A phenylalanine on a strand of erythromycin esterase, the target, lies where the starting binder's first helix and last strand both make contact. Hydrophobic side chains surround it, with charged ones nearby. The binder is a 68-residue minibinder. All structures and outcomes here are computed predictions, not measurements.

Target sequence: MGDARATDMGQRRGEVNIGQLMREEYGRGKVFNIGFTTHTGTVAAADDWDTPVQLKDVRKSMPGSWEHLFHKAAMPEFALDLRSGSQDLRAALEGPLLERAIGVIYRPRTERQSHYFYASLSNQFDAVIHLDETSALTPLEKAETYPFAV

Starting binder: MLYLVLRTKSRSEMLKEILKRAKEILEEGEAIITAYYEDEDGNEKTVRLELEYPGGNPNLVFTFVKES

Predicted starting complex, target first:
Amino acid sequence: MGDARATDMGQRRGEVNIGQLMREEYGRGKVFNIGFTTHTGTVAAADDWDTPVQLKDVRKSMPGSWEHLFHKAAMPEFALDLRSGSQDLRAALEGPLLERAIGVIYRPRTERQSHYFYASLSNQFDAVIHLDETSALTPLEKAETYPFAV
Amino acid sequence: MLYLVLRTKSRSEMLKEILKRAKEILEEGEAIITAYYEDEDGNEKTVRLELEYPGGNPNLVFTFVKES
């Protein structure tokens, strides 16, 4: 989640997330937020609240997003330290560019409207880890291990 | 639940170790990481990182660093 104040969704809606709460409670010097980005893969998510979790394909990230920018680096995985990194790195990742967030719900048909928002990565996270392709466990395996209603 | 203990010389090395295990962390969806690193003044720090990814969401990570 990171610090929602560094996203247009958080700025527009005044939303607070756990990354922001931890920074406010302990101070920025005592919290290290790590964000993960991916270009494609699979995710275990539902179509809507209170609907079954499914294994869904994550669409290839759209041009103009942080995920697509990182995909173009042609590395399967890498990490960026934004707290100790150079001023040039932090400036380059200030953006804003689009960022994709997938949570309990993933709606690929409306992905741009439902899951992309403008974000300043260097203001949102202290480090970013990019995995160009990720996978999730199948919904049946997750249901057997982590029941939906429990 | 994935439990990791990382003994690292710096924050940069901590990130490298997390990167090496990142696919496993995301596939598990939950992890507790205890990391040791040395700060700029040579003091050893112990941190506890809690990573929770219900449903394997690639963009939903929170962590915190607690000085020991």

L26Y+N59D+V61G is predicted to be neutral, so the start remains the running best. Binder Tyr26 keeps target Phe36 and adds Leu131 and Thr134, but binder Asp59 loses two hydrogen bonds and Gly61 gives up packing against target Ile34 and Phe36. Gains and losses may cancel.

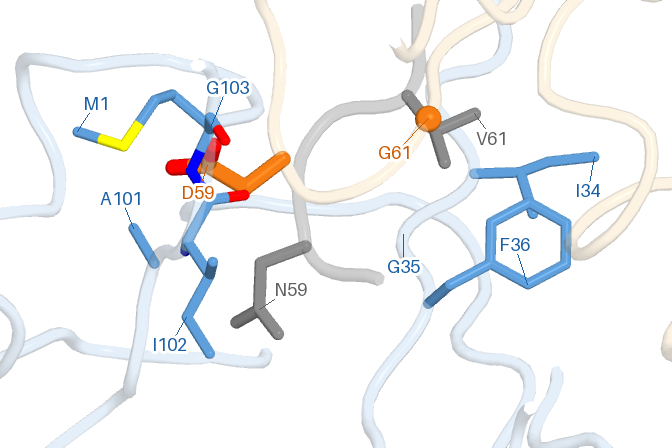
N59D and V61G near target Ile34, Phe36 and Ile102, with old side chains gray, new ones orange and target residues blue. Only one of the repeated predictions is pictured each time, with dashes for its possible hydrogen bonds; the description keeps to bonds found in a majority of the models.

A22M+P58F comes out behind in the prediction. Binder Ala22 rests on target Leu131, while Pro58, in a binder loop, grazes target Thr38 and Ile102. Both replacements are bulkier and may crowd the interface, though the variant cannot be placed reliably.

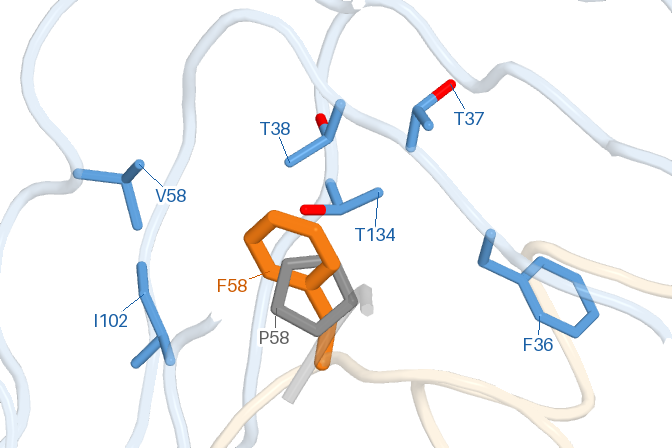
P58F overlaid on the earlier pose, near target Phe36, Thr38 and Ile102.

I18Q+L26M+T63I is predicted to diminish binding sharply, leaving no trustworthy complex. The original binder residues meet target Ile129, Phe36 and the Phe32 backbone, respectively. Glutamine would bring a polar amide to a hydrophobic contact, and isoleucine lacks threonine's hydrogen-bonding hydroxyl; either could contribute.

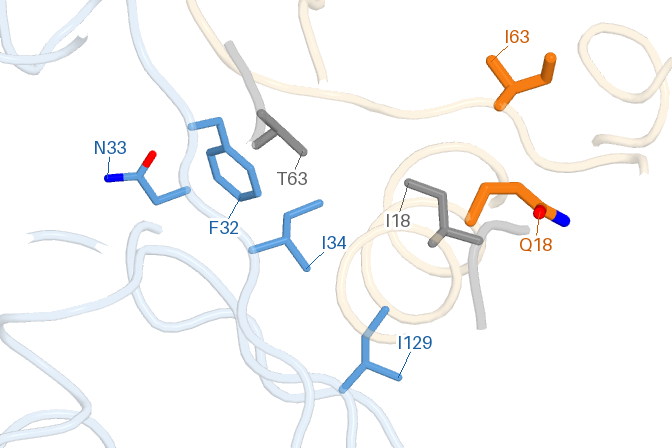
T63I and I18Q overlaid on the earlier pose, near target Phe32 and Ile129.

Y53F+G56D is predicted to be deleterious, and its placement is uncertain. Binder Tyr53 has no steady partner and Gly56 only brushes target Val43, so contacts explain little. The loop may need glycine's flexibility.

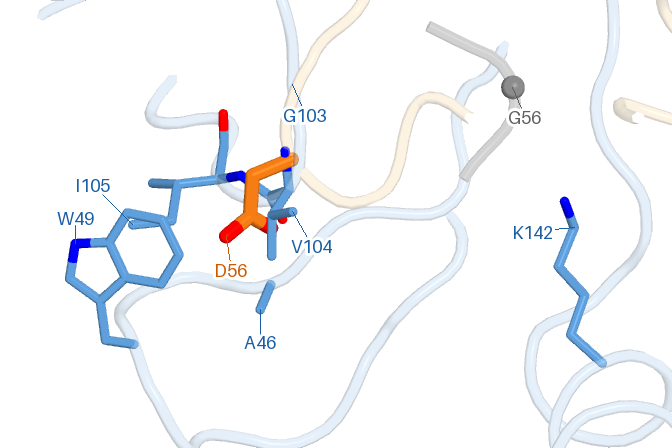
G56D overlaid on the earlier pose, near target Trp49 and Val104.

R11L+A22F+E27Y+V65W falls behind in the prediction, with no dependable geometry. Binder Arg11 lies against target Phe32 and hydrogen-bonds to Ser84, a bond leucine's side chain cannot make. Three new aromatics arrive too, including one in place of the alanine against target Leu131, so the cause is unresolved.

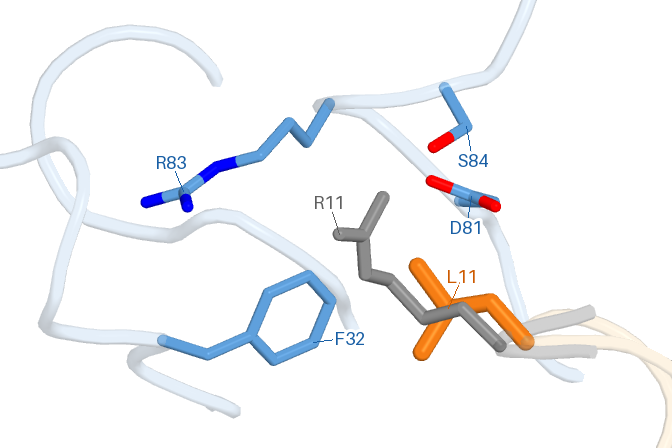
R11L beside target Phe32, Asp81, Arg83 and Ser84.

V47L+L60P+F62L+S68N is predicted to boost binding and becomes the running best. Binder positions 60 and 62 leave target Met1 and Ile18 for light contact with the strand holding Asn33, Gly35 and Phe36. Binder Leu47 grazes target Phe32, and Asn68 has no partner. Such faint contacts hardly explain the gain, though proline may preorganize the loop.

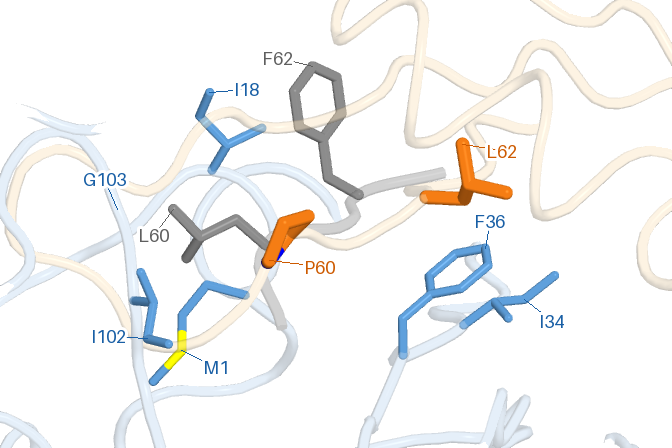
F62L and L60P among target Met1, Ile18, Ile34 and Phe36.

On this new background, L15K+P60Y comes out far behind in the prediction and cannot be positioned with confidence. Binder Leu15 sits against target Asp81 and Ala127. Lysine could in principle pair with the aspartate, but burying its charge may cost more. The recently added proline is also lost.

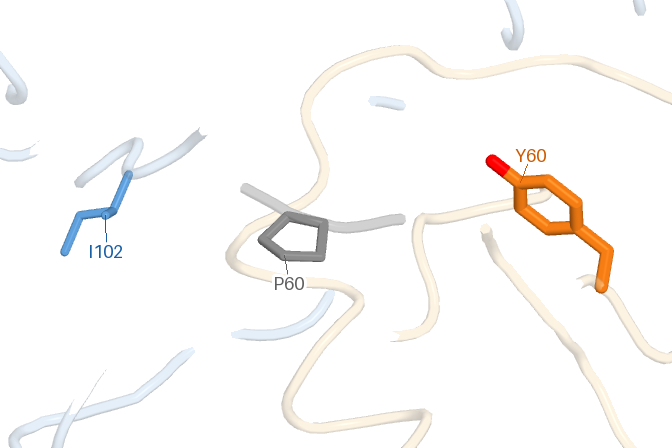
P60Y overlaid on the earlier pose, beside target Ile102.

R11L+L15E+Y53E is predicted to be strongly deleterious, with no reliable structure. Binder Glu15 would put a negative charge beside target Asp81, a plausible repulsion. The other swaps replace side chains that rest on target Phe32 and Val104.

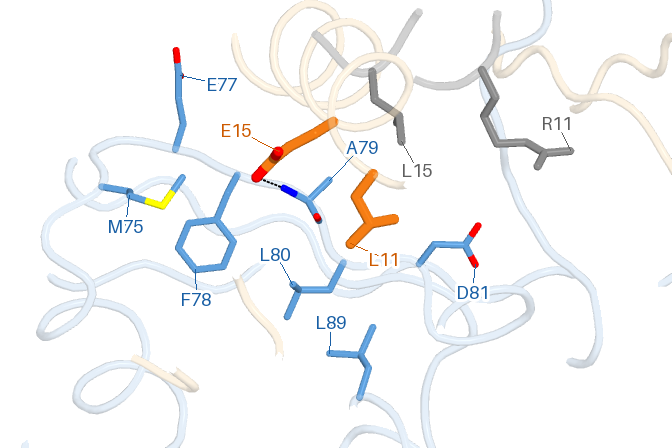
L15E and R11L with target Glu77, Phe78, Ala79 and Asp81.

With L15Y+L19G, predicted binding diminishes greatly and the arrangement is unclear. Tyrosine may be too large for the space by target Asp81 and Ala127. Glycine removes the binder side chain covering target Glu77 and Phe78, and it also tends to destabilize helices.

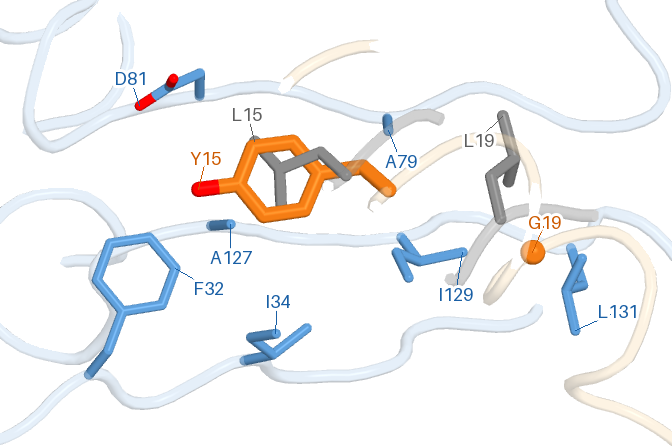
L15Y and L19G near target Asp81, Ala127 and Ile129.

The prediction puts R11L+M14F+Y53L+T63Y behind, without a settled complex. Binder Met14 and Thr63 both skim target Phe32, where two added rings might crowd, and Tyr53's contact with target Val104 is at risk. Every variant containing R11L has lost ground, but none tests it alone.

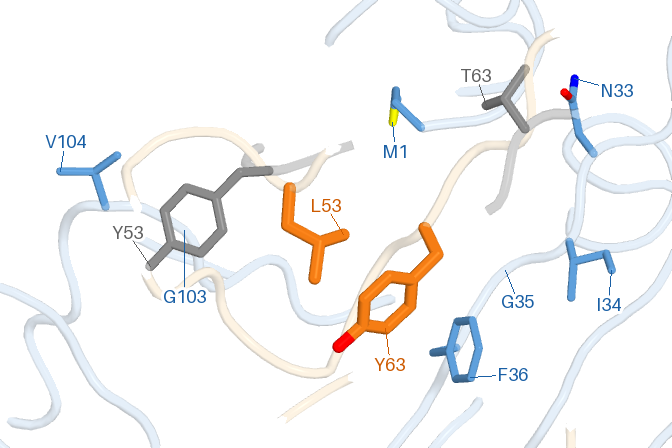
T63Y and Y53L overlaid on the earlier pose, near target Asn33 and Val104.

K23I+L49N+N57T is predicted to diminish binding severely, and no placement is convincing. Binder Lys23 only brushes target Glu77, Leu131 and Glu133, binder Leu49 grazes target Ile34, and Asn57 currently has no steady partner. These contacts do not account for so large a loss.

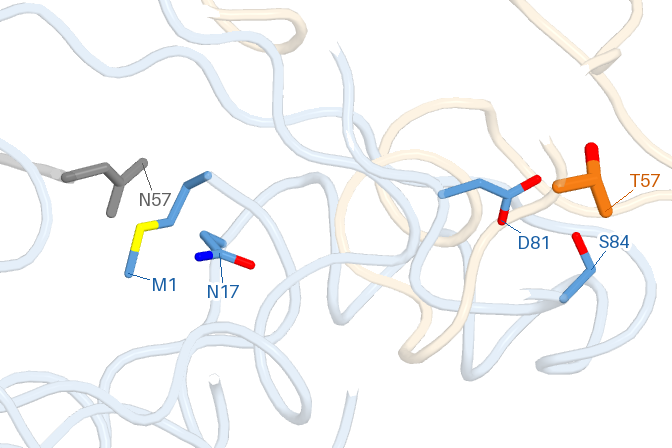
N57T overlaid on the earlier pose, with target Met1, Asn17, Asp81 and Ser84.

P54F+N59K comes out behind in the prediction, and the binder shifts. Its Phe54 gains only glancing contact with target Met1, Gly103 and Val104, while its Lys59 loses asparagine's light touch around target Arg100. Repulsion from that arginine is one possible reason.

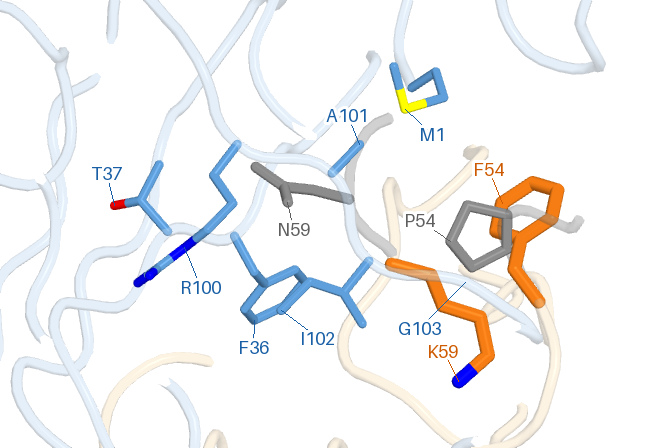
N59K and P54F near target Met1, Arg100 and Ile102.

K9P+K66D is predicted to boost binding greatly, and both swaps carry forward. Binder Lys66 scarcely meets target Lys30, whereas Asp66 lies against it and forms a backbone-to-backbone hydrogen bond. Replacing a like charge with an opposite one plausibly lets the end of the strand settle. Binder Lys45 and Asn59 gain hydrogen bonds to target Gly29 and Arg12, respectively. Binder Pro9 has no steady contact but may help by stiffening its loop.

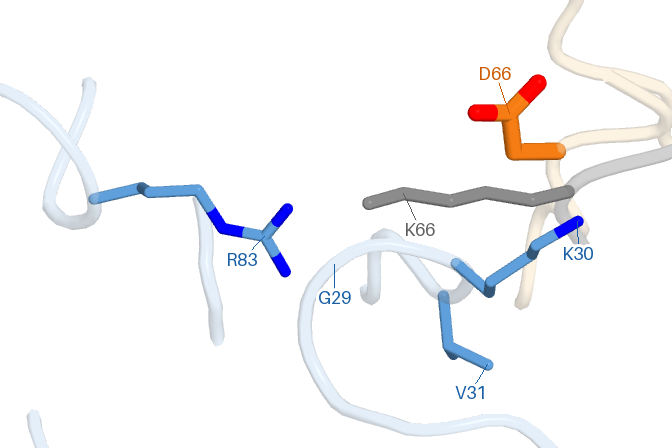
K66D beside target Gly29, Lys30 and Val31.

L15I+Y37F+Y53N comes out ahead in the prediction and is kept. Binder Ile15 stays against target Asp81 and trades Ala127 for Phe32, which binder Met14 now also engages. A closer hydrophobic fit may outweigh binder Arg11's lost salt bridge to target Asp81 and hydrogen bond to Ser84. The other swaps make no steady contacts, and their share is unknown.

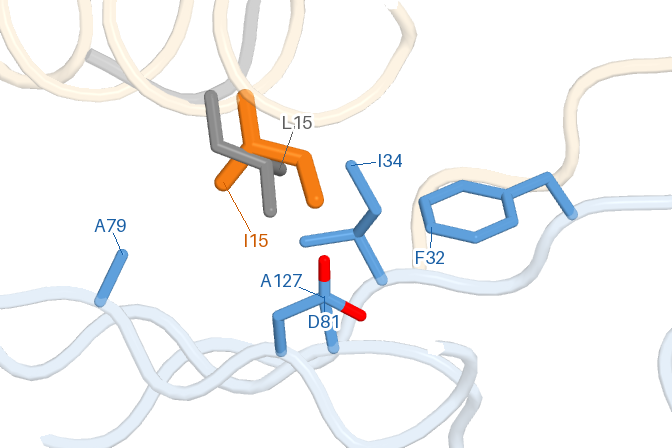
L15I among target Phe32, Asp81 and Ala127.

S12R+L49A is predicted to be beneficial and joins the running best. Neither new binder residue holds a target contact, although Ser12 grazed target Asp81. Binder Phe64 gains packing with target Phe32, while binder Ala22 loses target Phe36. The effect may be indirect.

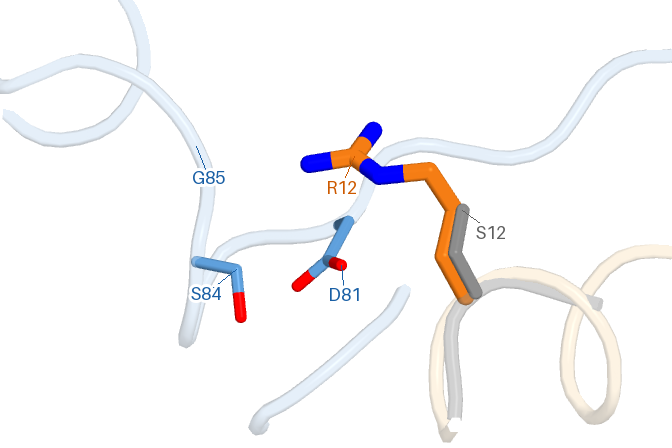
S12R near target Asp81, Ser84 and Gly85.

M14A+A22E+E52S+N59Q lands far behind in the prediction, with no credible pose. It trims binder Met14 away from target Phe32, puts a charge against target Leu131 and lengthens the residue touching target Arg12 and Ala101. Binder Glu52 only skims target Gln11. Disrupted hydrophobic packing is a likely contributor.

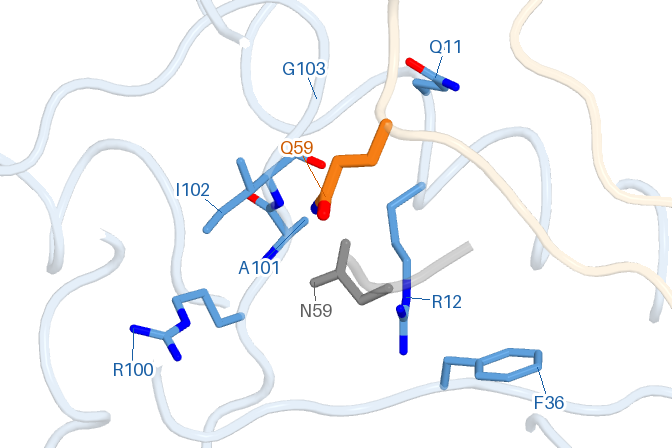
N59Q overlaid on the earlier pose, near target Arg12 and Ala101.

R12N+A22K+E27M is predicted to diminish binding. Binder Lys22 keeps target Leu131 and adds a salt bridge to Glu77, binder Met27 reaches target Leu137, and binder Asn12 brushes target Asp81. Elsewhere, however, binder Lys45 loses its bond to target Gly29, and binder Val61 its packing with target Glu15. New helix contacts may come at the strands' expense.

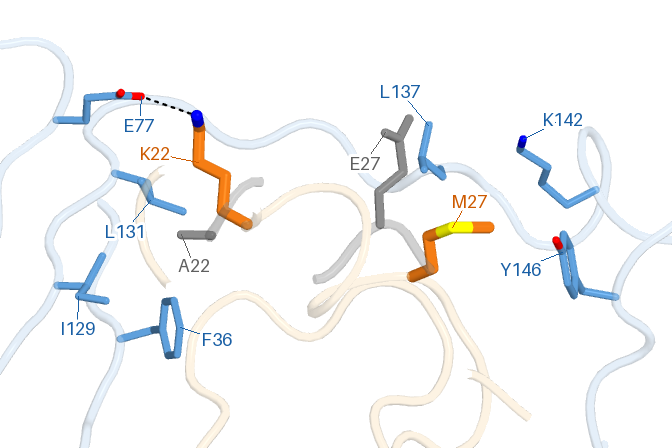
E27M and A22K near target Glu77, Leu131 and Leu137.

R12H+N57W+T63N comes out about level in the prediction and is not kept. Binder Trp57 spreads across target Arg12, Val43 and Ile102 through Val104. Binder Asn63 preserves the hydrogen bond to target Asn33, and binder His12 grazes target Asp81. Binder Pro58, Asn59 and Val61 each give up contact, perhaps offsetting the tryptophan's added surface.

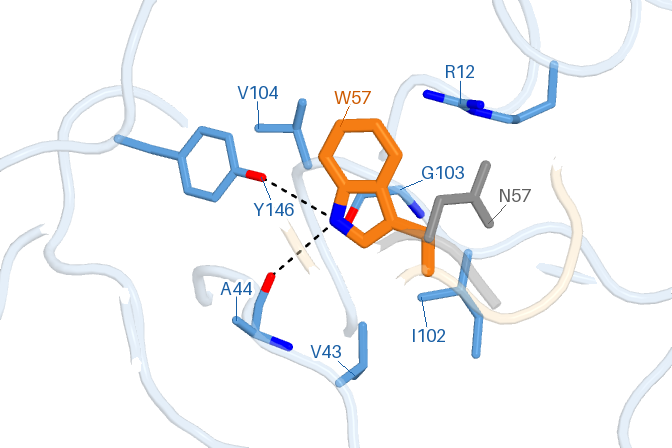
N57W among target Arg12, Val43, Ile102 and Val104.

L26E+E27R+L62H is predicted to be highly deleterious. Binder His62 keeps both the backbone bond to target Ile34 and packing with Phe36, and binder Arg27 reaches target Leu137. Binder Glu26, though, nearly loses target Phe36, and binder Gly55 loses its backbone bond to target Ala44. A carboxylate replacing leucine against an aromatic ring is a plausible cause.

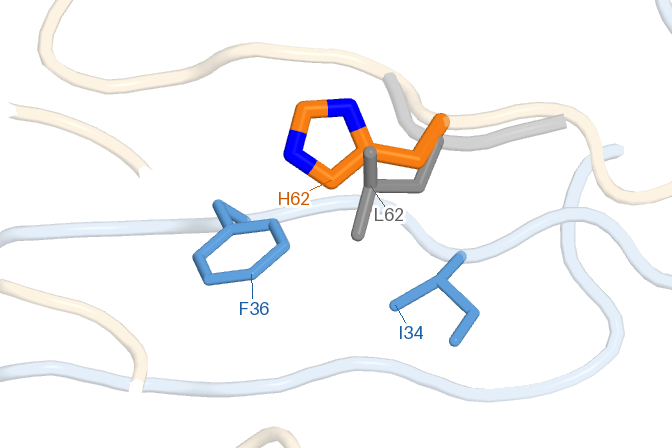
L62H beside target Ile34 and Phe36.

The overall best design carries K9P+S12R+L15I+Y37F+V47L+L49A+Y53N+L60P+F62L+K66D+S68N. It comes out far ahead of the start in the prediction, with a confidently modelled interface.

Final binder: MLYLVLRTPSRREMIKEILKRAKEILEEGEAIITAYFEDEDGNEKTLRAELENPGGNPNPVLTFVDEN

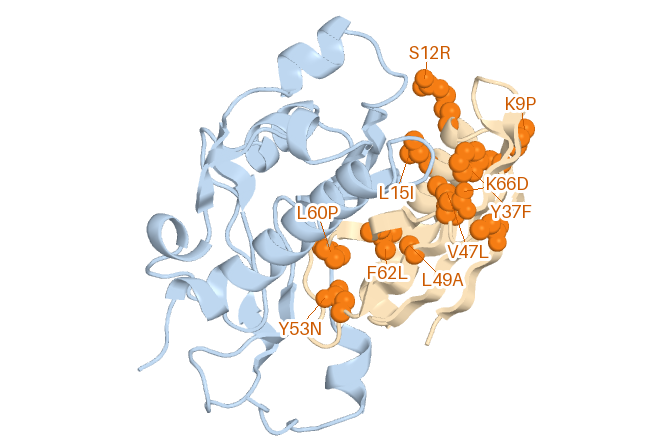
The final complex, with the target pale blue, the binder pale orange and side chains that differ from the start as orange spheres.

The predictions favor a hydrophobic helix face laid across the target's strands. Binder Met14 and Ile15 cover target Phe32, binder Ile18 and Leu19 meet target Ile129, a small Ala22 fits against target Leu131, and binder Leu26 rests on target Phe36.

They also favor backbone pairing alongside that helix: binder Pro60, Leu62, Phe64 and Asp66 bond to target Phe36, Ile34, Phe32 and Lys30, respectively. Nonpolar side chains suit the first three, and an acid appears to suit the last. A small polar residue at binder position 63 bonds to target Asn33, while the loop from Gly55 to Asn59 holds target Ala44, Ile102 and Arg12.

The predictions disfavor variants with charge at binder positions 15, 22 or 26, bulk at 15 or 22, a polar residue at 18 or glycine at 19. Extra contacts alone do not ensure a gain, since others can be lost in exchange. Every swap comes with companions, so these single-position preferences remain inferences.